Designing a nanobody against a fimbrial usher protein

The only tryptophan in this binding site sits in a loop, just past the end of a strand. The rest of the site takes in neighbouring strands bearing isoleucines and small residues, a short helical turn, and loops with several charged side chains. The target is a fimbrial outer membrane usher protein from Enterobacteriaceae, possibly a single domain of it, and the binder is a 125-residue nanobody.

Target sequence: MVQWVKAEFVTHVGYRVLFRVLNANGKPVPFGAIAAIQDASLADSGIVGDRGELYLSGLPEKGQVTLSWGENASTKCIFNYSLSTPESESGLIEQGVTCH

Starting nanobody: QVQLVESGGGSVQAGGSLRLSCAASGQSLSTMILGWFRQAPGKEREGVAALIPRKGKPYYADSVKGRFTVSLDNAKNTVYLQMNSLKPEDTALYYCAAFGVSYSRGSPAEITQYWGQGTQVTVSA

Modelled complex:
Amino acid sequence: MVQWVKAEFVTHVGYRVLFRVLNANGKPVPFGAIAAIQDASLADSGIVGDRGELYLSGLPEKGQVTLSWGENASTKCIFNYSLSTPESESGLIEQGVTCH
Amino acid sequence: QVQLVESGGGSVQAGGSLRLSCAASGQSLSTMILGWFRQAPGKEREGVAALIPRKGKPYYADSVKGRFTVSLDNAKNTVYLQMNSLKPEDTALYYCAAFGVSYSRGSPAEITQYWGQGTQVTVSA
């Protein structure tokens, strides 16, 4: 079937990922750090919890995440991700990342 | 521009409760990411609770989970922190924060931050 590419949007659920985020020194990024995904709306934002845990949903297979918990360069970092880990039984991917 | 004003701090005995308020002007908080943070003397500022109004459950630090509740009243443009079963370890200056996220095609997301002045919570044994 030749697909129509009408102006209709196809909403894709995307991947659900629990990131375990460390800074360059190997310490967890602090609770409350705000995560923003490149080219995403506020609805796709997340918040780092304890132990650097960051739950994000609706993710494409690859992307970039900006973290910020202050206005100084030392309170910001960025990580790139690529989802090659099989989903768990719950459909949640878990992945450790280092944020620079 | 968003201005945030905290209130509701005070002194209370352990086991008591307080409700902090953070009233905002300038923009609707419902379009922002909202958080409560605290800083005790000699310690780094730490996150306590956070809320993305359009995304389900709030976030809580393990140290406050089950005792604190964050909520937003859209009509009053005010975010609250209900603090129950307070402990001396909860003594700190509490800050409200609001975060705006914007993006431009082909650029990293930009995060704008607004902070209140803080309200003191003191919990005596």

All structures here come from models, and every effect on binding is predicted from them rather than measured. Numbering runs sequentially along each chain and follows no antibody scheme.

In the starting complex, the nanobody's Ile33 in CDR1, Ala50, Ile52 and Tyr59 in CDR2, and Phe99 and Ile111 in CDR3 gather around the target's Ile34 and Ile47. Each mutant is made from the running best, initially this design, and compared with it.

What does Ser107Thr do in CDR3? Predicted affinity is essentially unchanged, and the starting design remains the running best. The serine only grazes the target's Gln38, while the threonine hydrogen-bonds to it through its backbone. That bond uses no side-chain atom and brings no evident benefit.

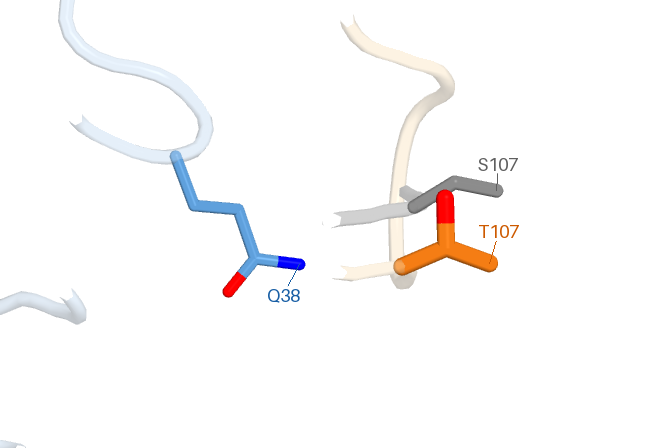
Ser107Thr beside the target's Gln38, with the old side chain in gray, the new one in orange and target residues in blue. The close-ups each come from a single predicted structure, whose polar contacts are dashed; the description keeps to bonds found in a majority of the models.

How do Lys55Arg and Tyr59Gly in CDR2 fare together with Gly106Ile in CDR3? The mutant is a poorer predicted binder and is set aside. Arg55 keeps the lysine's hydrogen bond to the backbone of the target's Ser45 and adds a salt bridge to Asp44. Gly59, however, gives up the tyrosine's packing on the target's Ile47, and Ile106, like the glycine before it, scarcely reaches the target. Losing an aromatic cover for Ile47 may outweigh both the salt bridge and some new packing by the nanobody's Ile111 and Trp115, but the mutations are not tested separately.

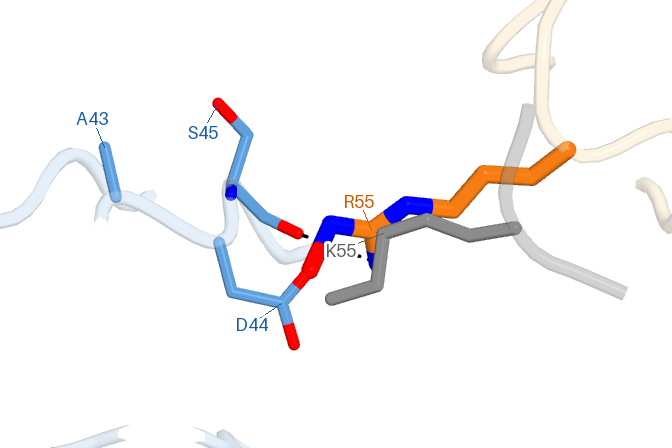
Lys55Arg with the target's Ala43, Asp44 and Ser45.

What happens with Ile111Asn in CDR3? Predicted affinity decreases sharply, and the mutation is dropped. Ile111 lies across the target's Ile34, Ala36 and Ser68, whereas the asparagine mutant cannot be placed on the target with confidence. The side chains are similar in size, so polarity is the likely cause: an amide gives up water to sit on this largely nonpolar patch and gets little in return.

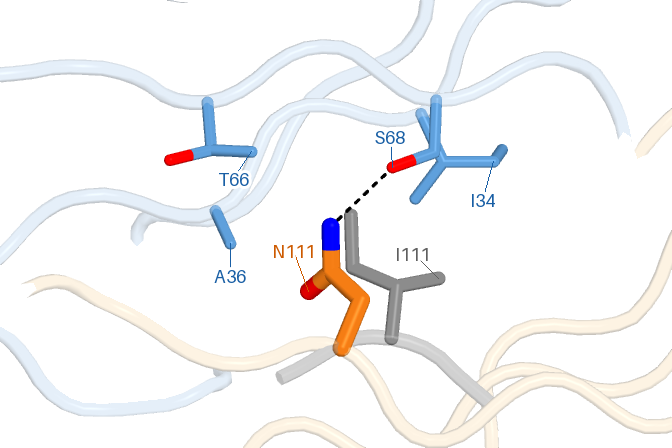
Ile111Asn with the target's Ile34, Ala36, Thr66 and Ser68.

What about Ser107Val in CDR3? This mutant is level with the running best by the score and is not kept. Valine makes a backbone hydrogen bond to the target's Gln38, just as threonine does. Swapping a hydroxyl for a methyl makes no apparent difference, which suggests that the side chain here has little to do.

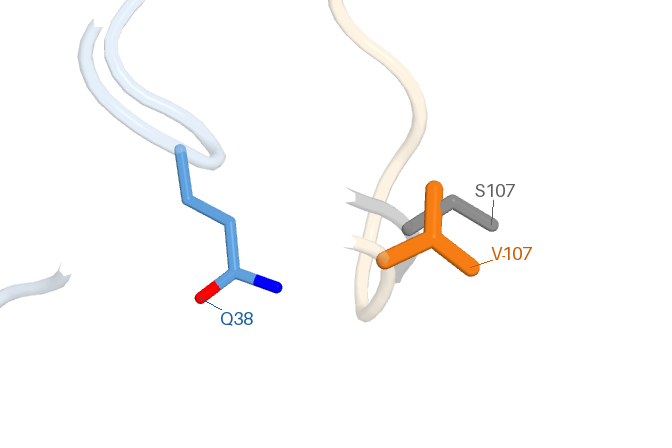
Ser107Val beside the target's Gln38.

How does Arg105Ile in CDR3 affect the design? It is expected to bind about as well as before, so the running best stands. The arginine only brushes the target's Asp39, and the isoleucine makes no lasting contact, although the nanobody's Gln113 now packs on the target's Glu71. Opposite charges can be neighbours without forming a salt bridge, which may be why this charge is dispensable.

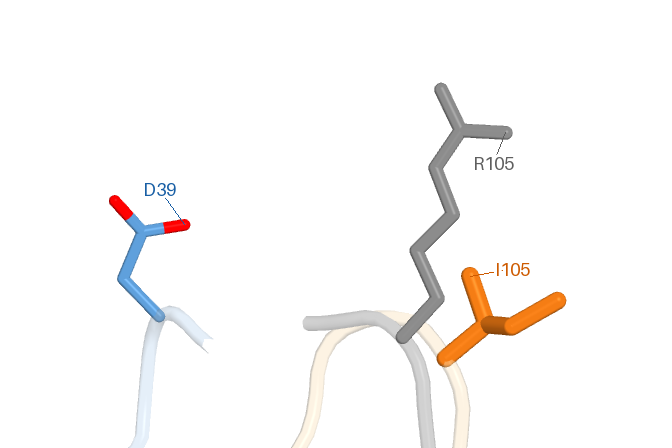
Arg105Ile near the target's Asp39.

What follows from Thr31Tyr in CDR1? Predicted affinity holds steady, and the threonine stays. Both residues have only glancing contact with the target's Leu42. The ring offers more surface, but at this edge of the interface it apparently finds nothing to cover.

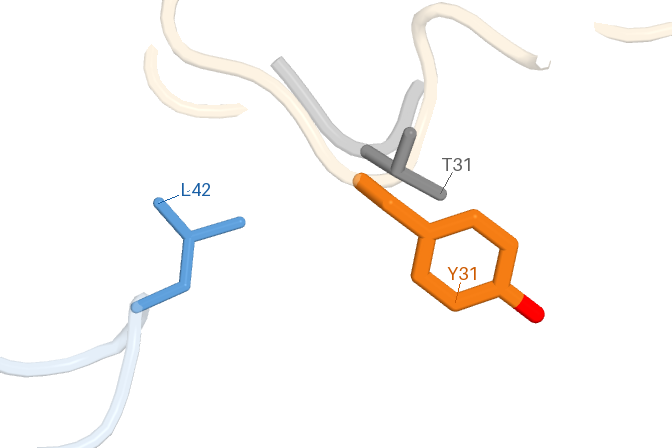
Thr31Tyr near the target's Leu42.

What is the effect of Ala50Asp in CDR2? The mutant is expected to be a much weaker binder and is discarded. Alanine's methyl group rests on the target's Ile47, and with aspartate the model finds no reliable binding arrangement. A larger, charged group pressed against an isoleucine probably pays for both crowding and lost hydration.

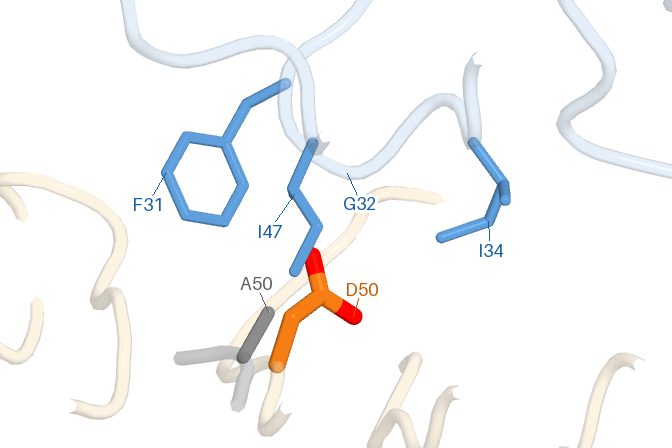
Ala50Asp with the target's Phe31, Gly32, Ile34 and Ile47.

How does Tyr103Trp in CDR3 compare? It is neither a better nor a poorer predicted binder, and the tyrosine is retained. Tyr103 packs on the target's Ala40. The tryptophan spreads over Gln38, Asp39 and Ala40 and hydrogen-bonds to the backbone of Ile37 and Ala40, while the nanobody's Pro108 and Ile111 reach the target's Gln64 and Thr66. The contacts do not explain why this broader footprint earns nothing.

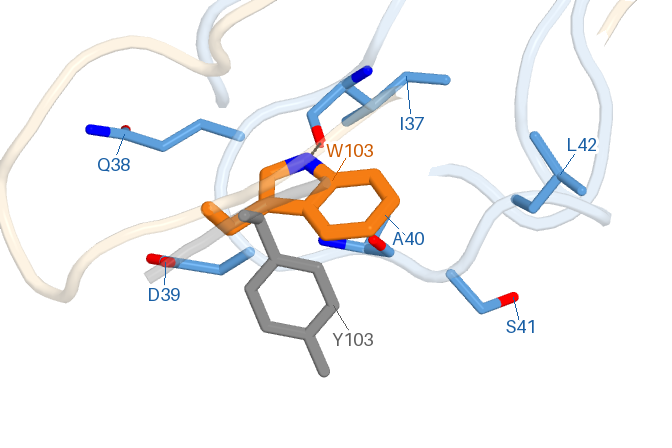
Tyr103Trp with the target's stretch from Ile37 to Leu42.

What do Ile52Pro and Tyr59Trp in CDR2 do alongside Phe99Trp in CDR3? The combination is far inferior by the score and goes no further. The original residues pack on the target's nonpolar centre: Ile52 on Gly46 and Ile47, Tyr59 on Ile47, and Phe99 on Ile34. The mutant has no dependable modelled complex. Proline could distort CDR2, and either tryptophan could be too bulky, but no single mutation can be blamed.

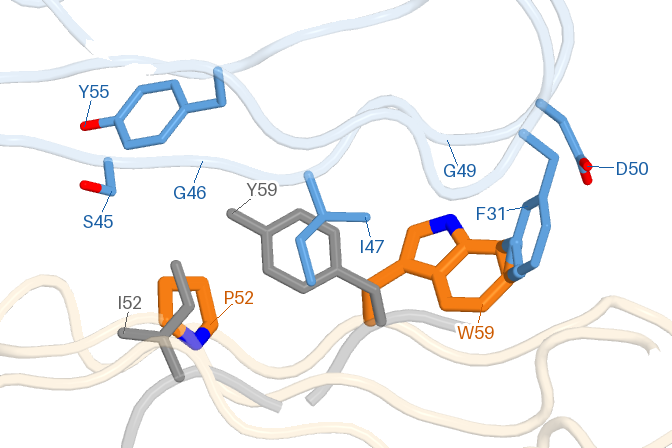
Tyr59Trp and Ile52Pro with target residues including Phe31, Ser45, Gly46 and Ile47.

What comes of Gln113Ser in CDR3? Predicted affinity increases greatly, and this mutant becomes the running best. The glutamine hydrogen-bonds to the target's Ser68 and to the backbone of Gly70, and packs on Gly70. Serine keeps only the bond to Gly70. Elsewhere in CDR3, though, Tyr103 gains hydrogen bonds to the backbone of the target's Ser41 and Leu42, and Gly106 gains a backbone bond to the target's Gln38. A shorter side chain plausibly lets the whole loop settle more closely.

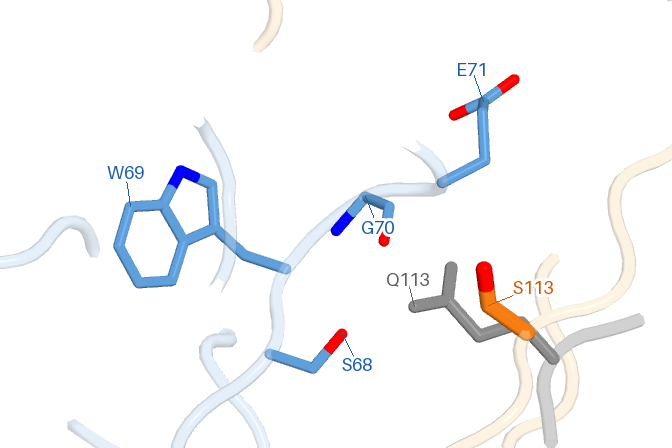
Gln113Ser with the target's Ser68, Trp69, Gly70 and Glu71.

How do Ser102Lys, Arg105Tyr and Ser107Leu, all in CDR3, perform together? The mutant is a better predicted binder, and all three are carried into the running best. Residue 102 has no persistent target contact in either form. Leu107 keeps a backbone hydrogen bond to the target's Gln38 that the serine already makes by this stage. Tyr105 packs on the target's Asp39, which arginine hardly reaches, and the nanobody's Tyr103 gains packing on the target's Leu42. The new ring is a plausible contributor, but the credit belongs to the set.

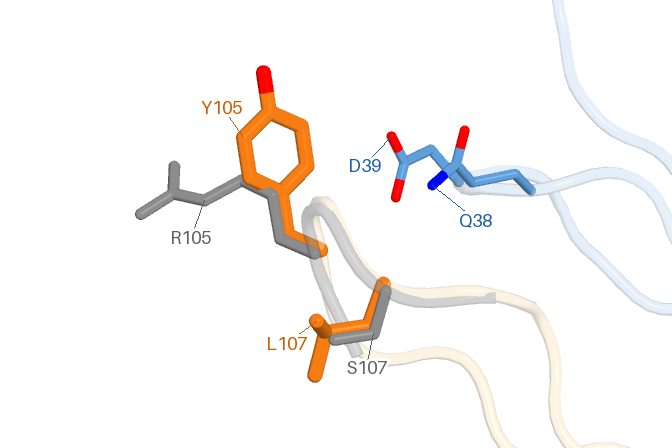
Ser107Leu and Arg105Tyr with the target's Gln38 and Asp39.

What does Ala109Pro do in CDR3? It is expected to be a weaker binder, so alanine stays. Ala109 packs on the target's Ala36 and makes a backbone hydrogen bond to Thr66. Proline keeps Ala36 and reaches Gln38 but loses the bond, as might be expected of a rigid residue with no backbone NH. The nanobody's Pro108 and Ile111 also lose the target's Gln64 and Ile34, respectively, and its Arg45 loses a salt bridge to Glu71, suggesting a wider shift.

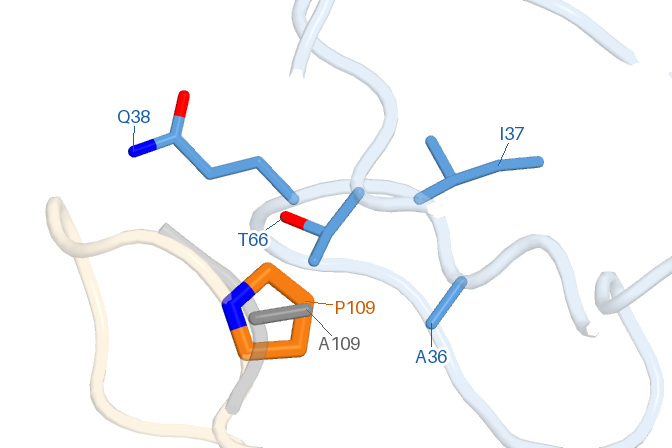
Ala109Pro with the target's Ala36, Ile37, Gln38 and Thr66.

And Pro108Arg, one position earlier in CDR3? This is a far poorer predicted binder and is not adopted. Proline packs on the target's Gln64 and Ile78, while arginine holds only Ile78. Farther off, the nanobody's Tyr103 loses its packing and hydrogen bond with the target's Ser41, and its Ile33 parts from the target's Leu42. The compact ring probably both fits this spot and holds the loop in shape.

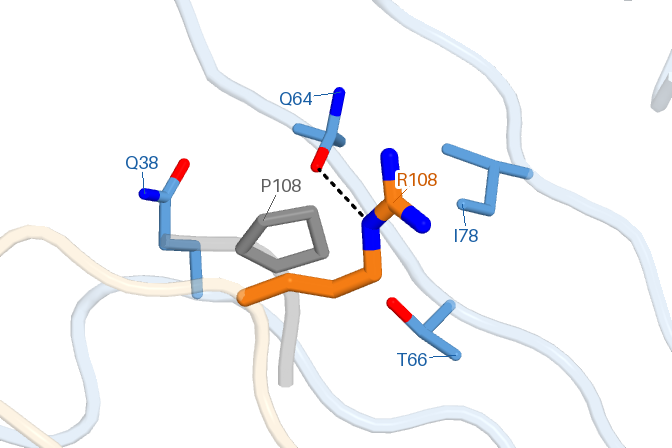
Pro108Arg with the target's Gln38, Gln64, Thr66 and Ile78.

What results from Arg54Val in CDR2? The mutant is superior by the score and takes over as the running best. The arginine makes no stable contact, whereas valine packs on Leu42 and Ala43 in the target's helical turn, and the neighbouring Lys55 now packs on Ala43 too. A short hydrophobic side chain seems to suit these nonpolar residues. The salt bridge from the nanobody's Arg45 to the target's Glu71 disappears, so the gain does not require it.

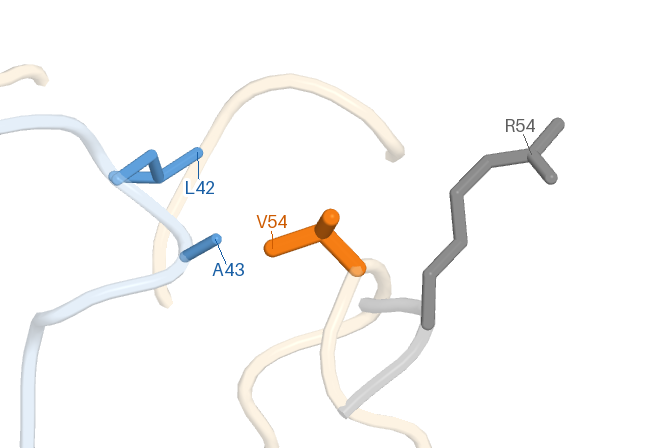
Arg54Val with the target's Leu42 and Ala43.

How does Ile52Leu in CDR2 combine with Tyr103Met and Ala109Phe in CDR3? Predicted affinity decreases steeply, and none is kept. In the running best, Ile52 lies along the target's Ser45 to Ile47, Tyr103 hydrogen-bonds to the backbone of Ser41 and Leu42, and Ala109 sits against Ala36. The mutant's placement is too uncertain to give contacts. Leucine branches differently, methionine lacks the hydroxyl and phenylalanine needs much more room, so any of them could be responsible.

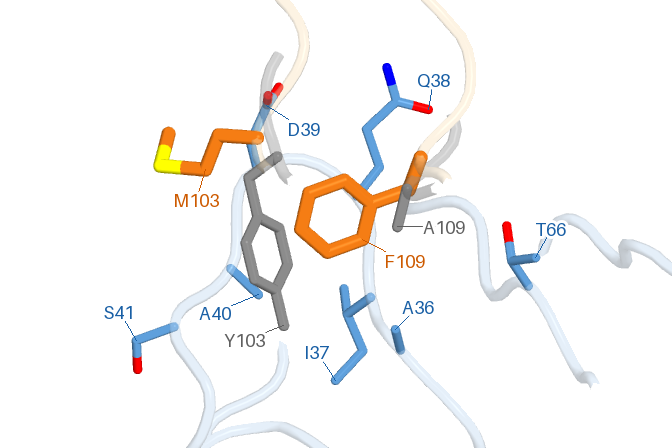
Tyr103Met and Ala109Phe with the target's Ala36 to Ser41 and Thr66.

What is the joint effect of Ile33Val in CDR1, Ala50Thr in CDR2 and Pro108His in CDR3? The mutant is expected to be a much weaker binder, and the running best is unchanged. Val33 still packs on the target's Ile34 and Leu42, and Thr50 still meets Ile47. His108 keeps the target's Ile78 but loses Gln64, as arginine does. That echo casts suspicion on removing the proline, although a looser fit at 33 or a hydroxyl beside Ile47 could also contribute.

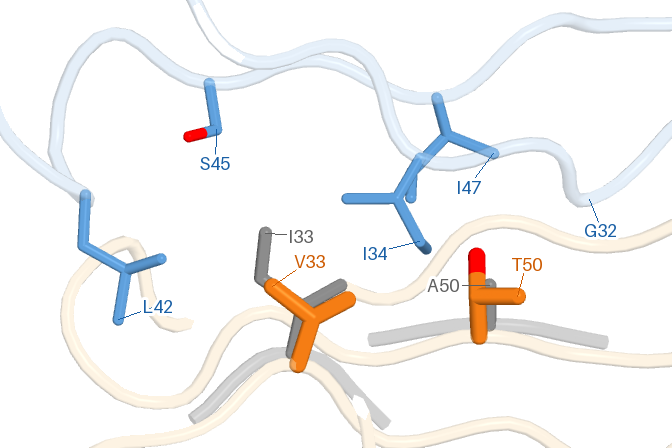
Ile33Val and Ala50Thr with the target's Gly32, Ile34, Leu42, Ser45 and Ile47.

The best design overall carries Arg54Val, Ser102Lys, Arg105Tyr, Ser107Leu and Gln113Ser. It is a far better predicted binder than the start, and its interface is modelled with confidence.

Final nanobody: QVQLVESGGGSVQAGGSLRLSCAASGQSLSTMILGWFRQAPGKEREGVAALIPVKGKPYYADSVKGRFTVSLDNAKNTVYLQMNSLKPEDTALYYCAAFGVKYSYGLPAEITSYWGQGTQVTVSA

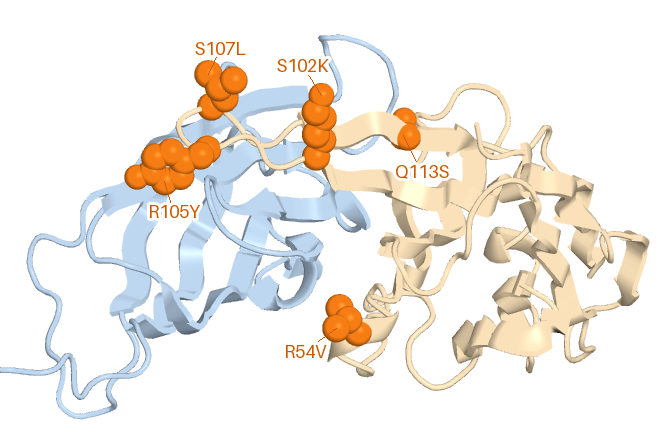
The whole final complex, with the target in pale blue, the nanobody in pale orange and the side chains that differ from the start as orange spheres.

The predictions favor close, nonpolar packing over the target's Ile34, Ala36 and Ile47. The nanobody supplies it with a hydrophobic Ile111 and a small Ala50, supported by Ile33, Ile52, Tyr59 and Phe99, which are only ever changed in groups. Its framework adds contacts that go untested, including Asp62 with the target's Arg51 and Trp115 with the target's Trp69.

Around that centre, the predictions favor a short hydrophobic residue at nanobody position 54, facing the target's Leu42 and Ala43, and an aromatic at 103 that can hydrogen-bond to the target's backbone. They favor proline at 108 against Gln64 and Ile78, and alanine at 109 with its backbone bond to Thr66. At 113 they prefer a small serine, even though it has no steady contact in the final complex. Positions 31, 105 and 107 tolerate the single substitutions tried. The changes to avoid are a polar residue at 111, a charge at 50, replacing the proline at 108 and introducing one at 109.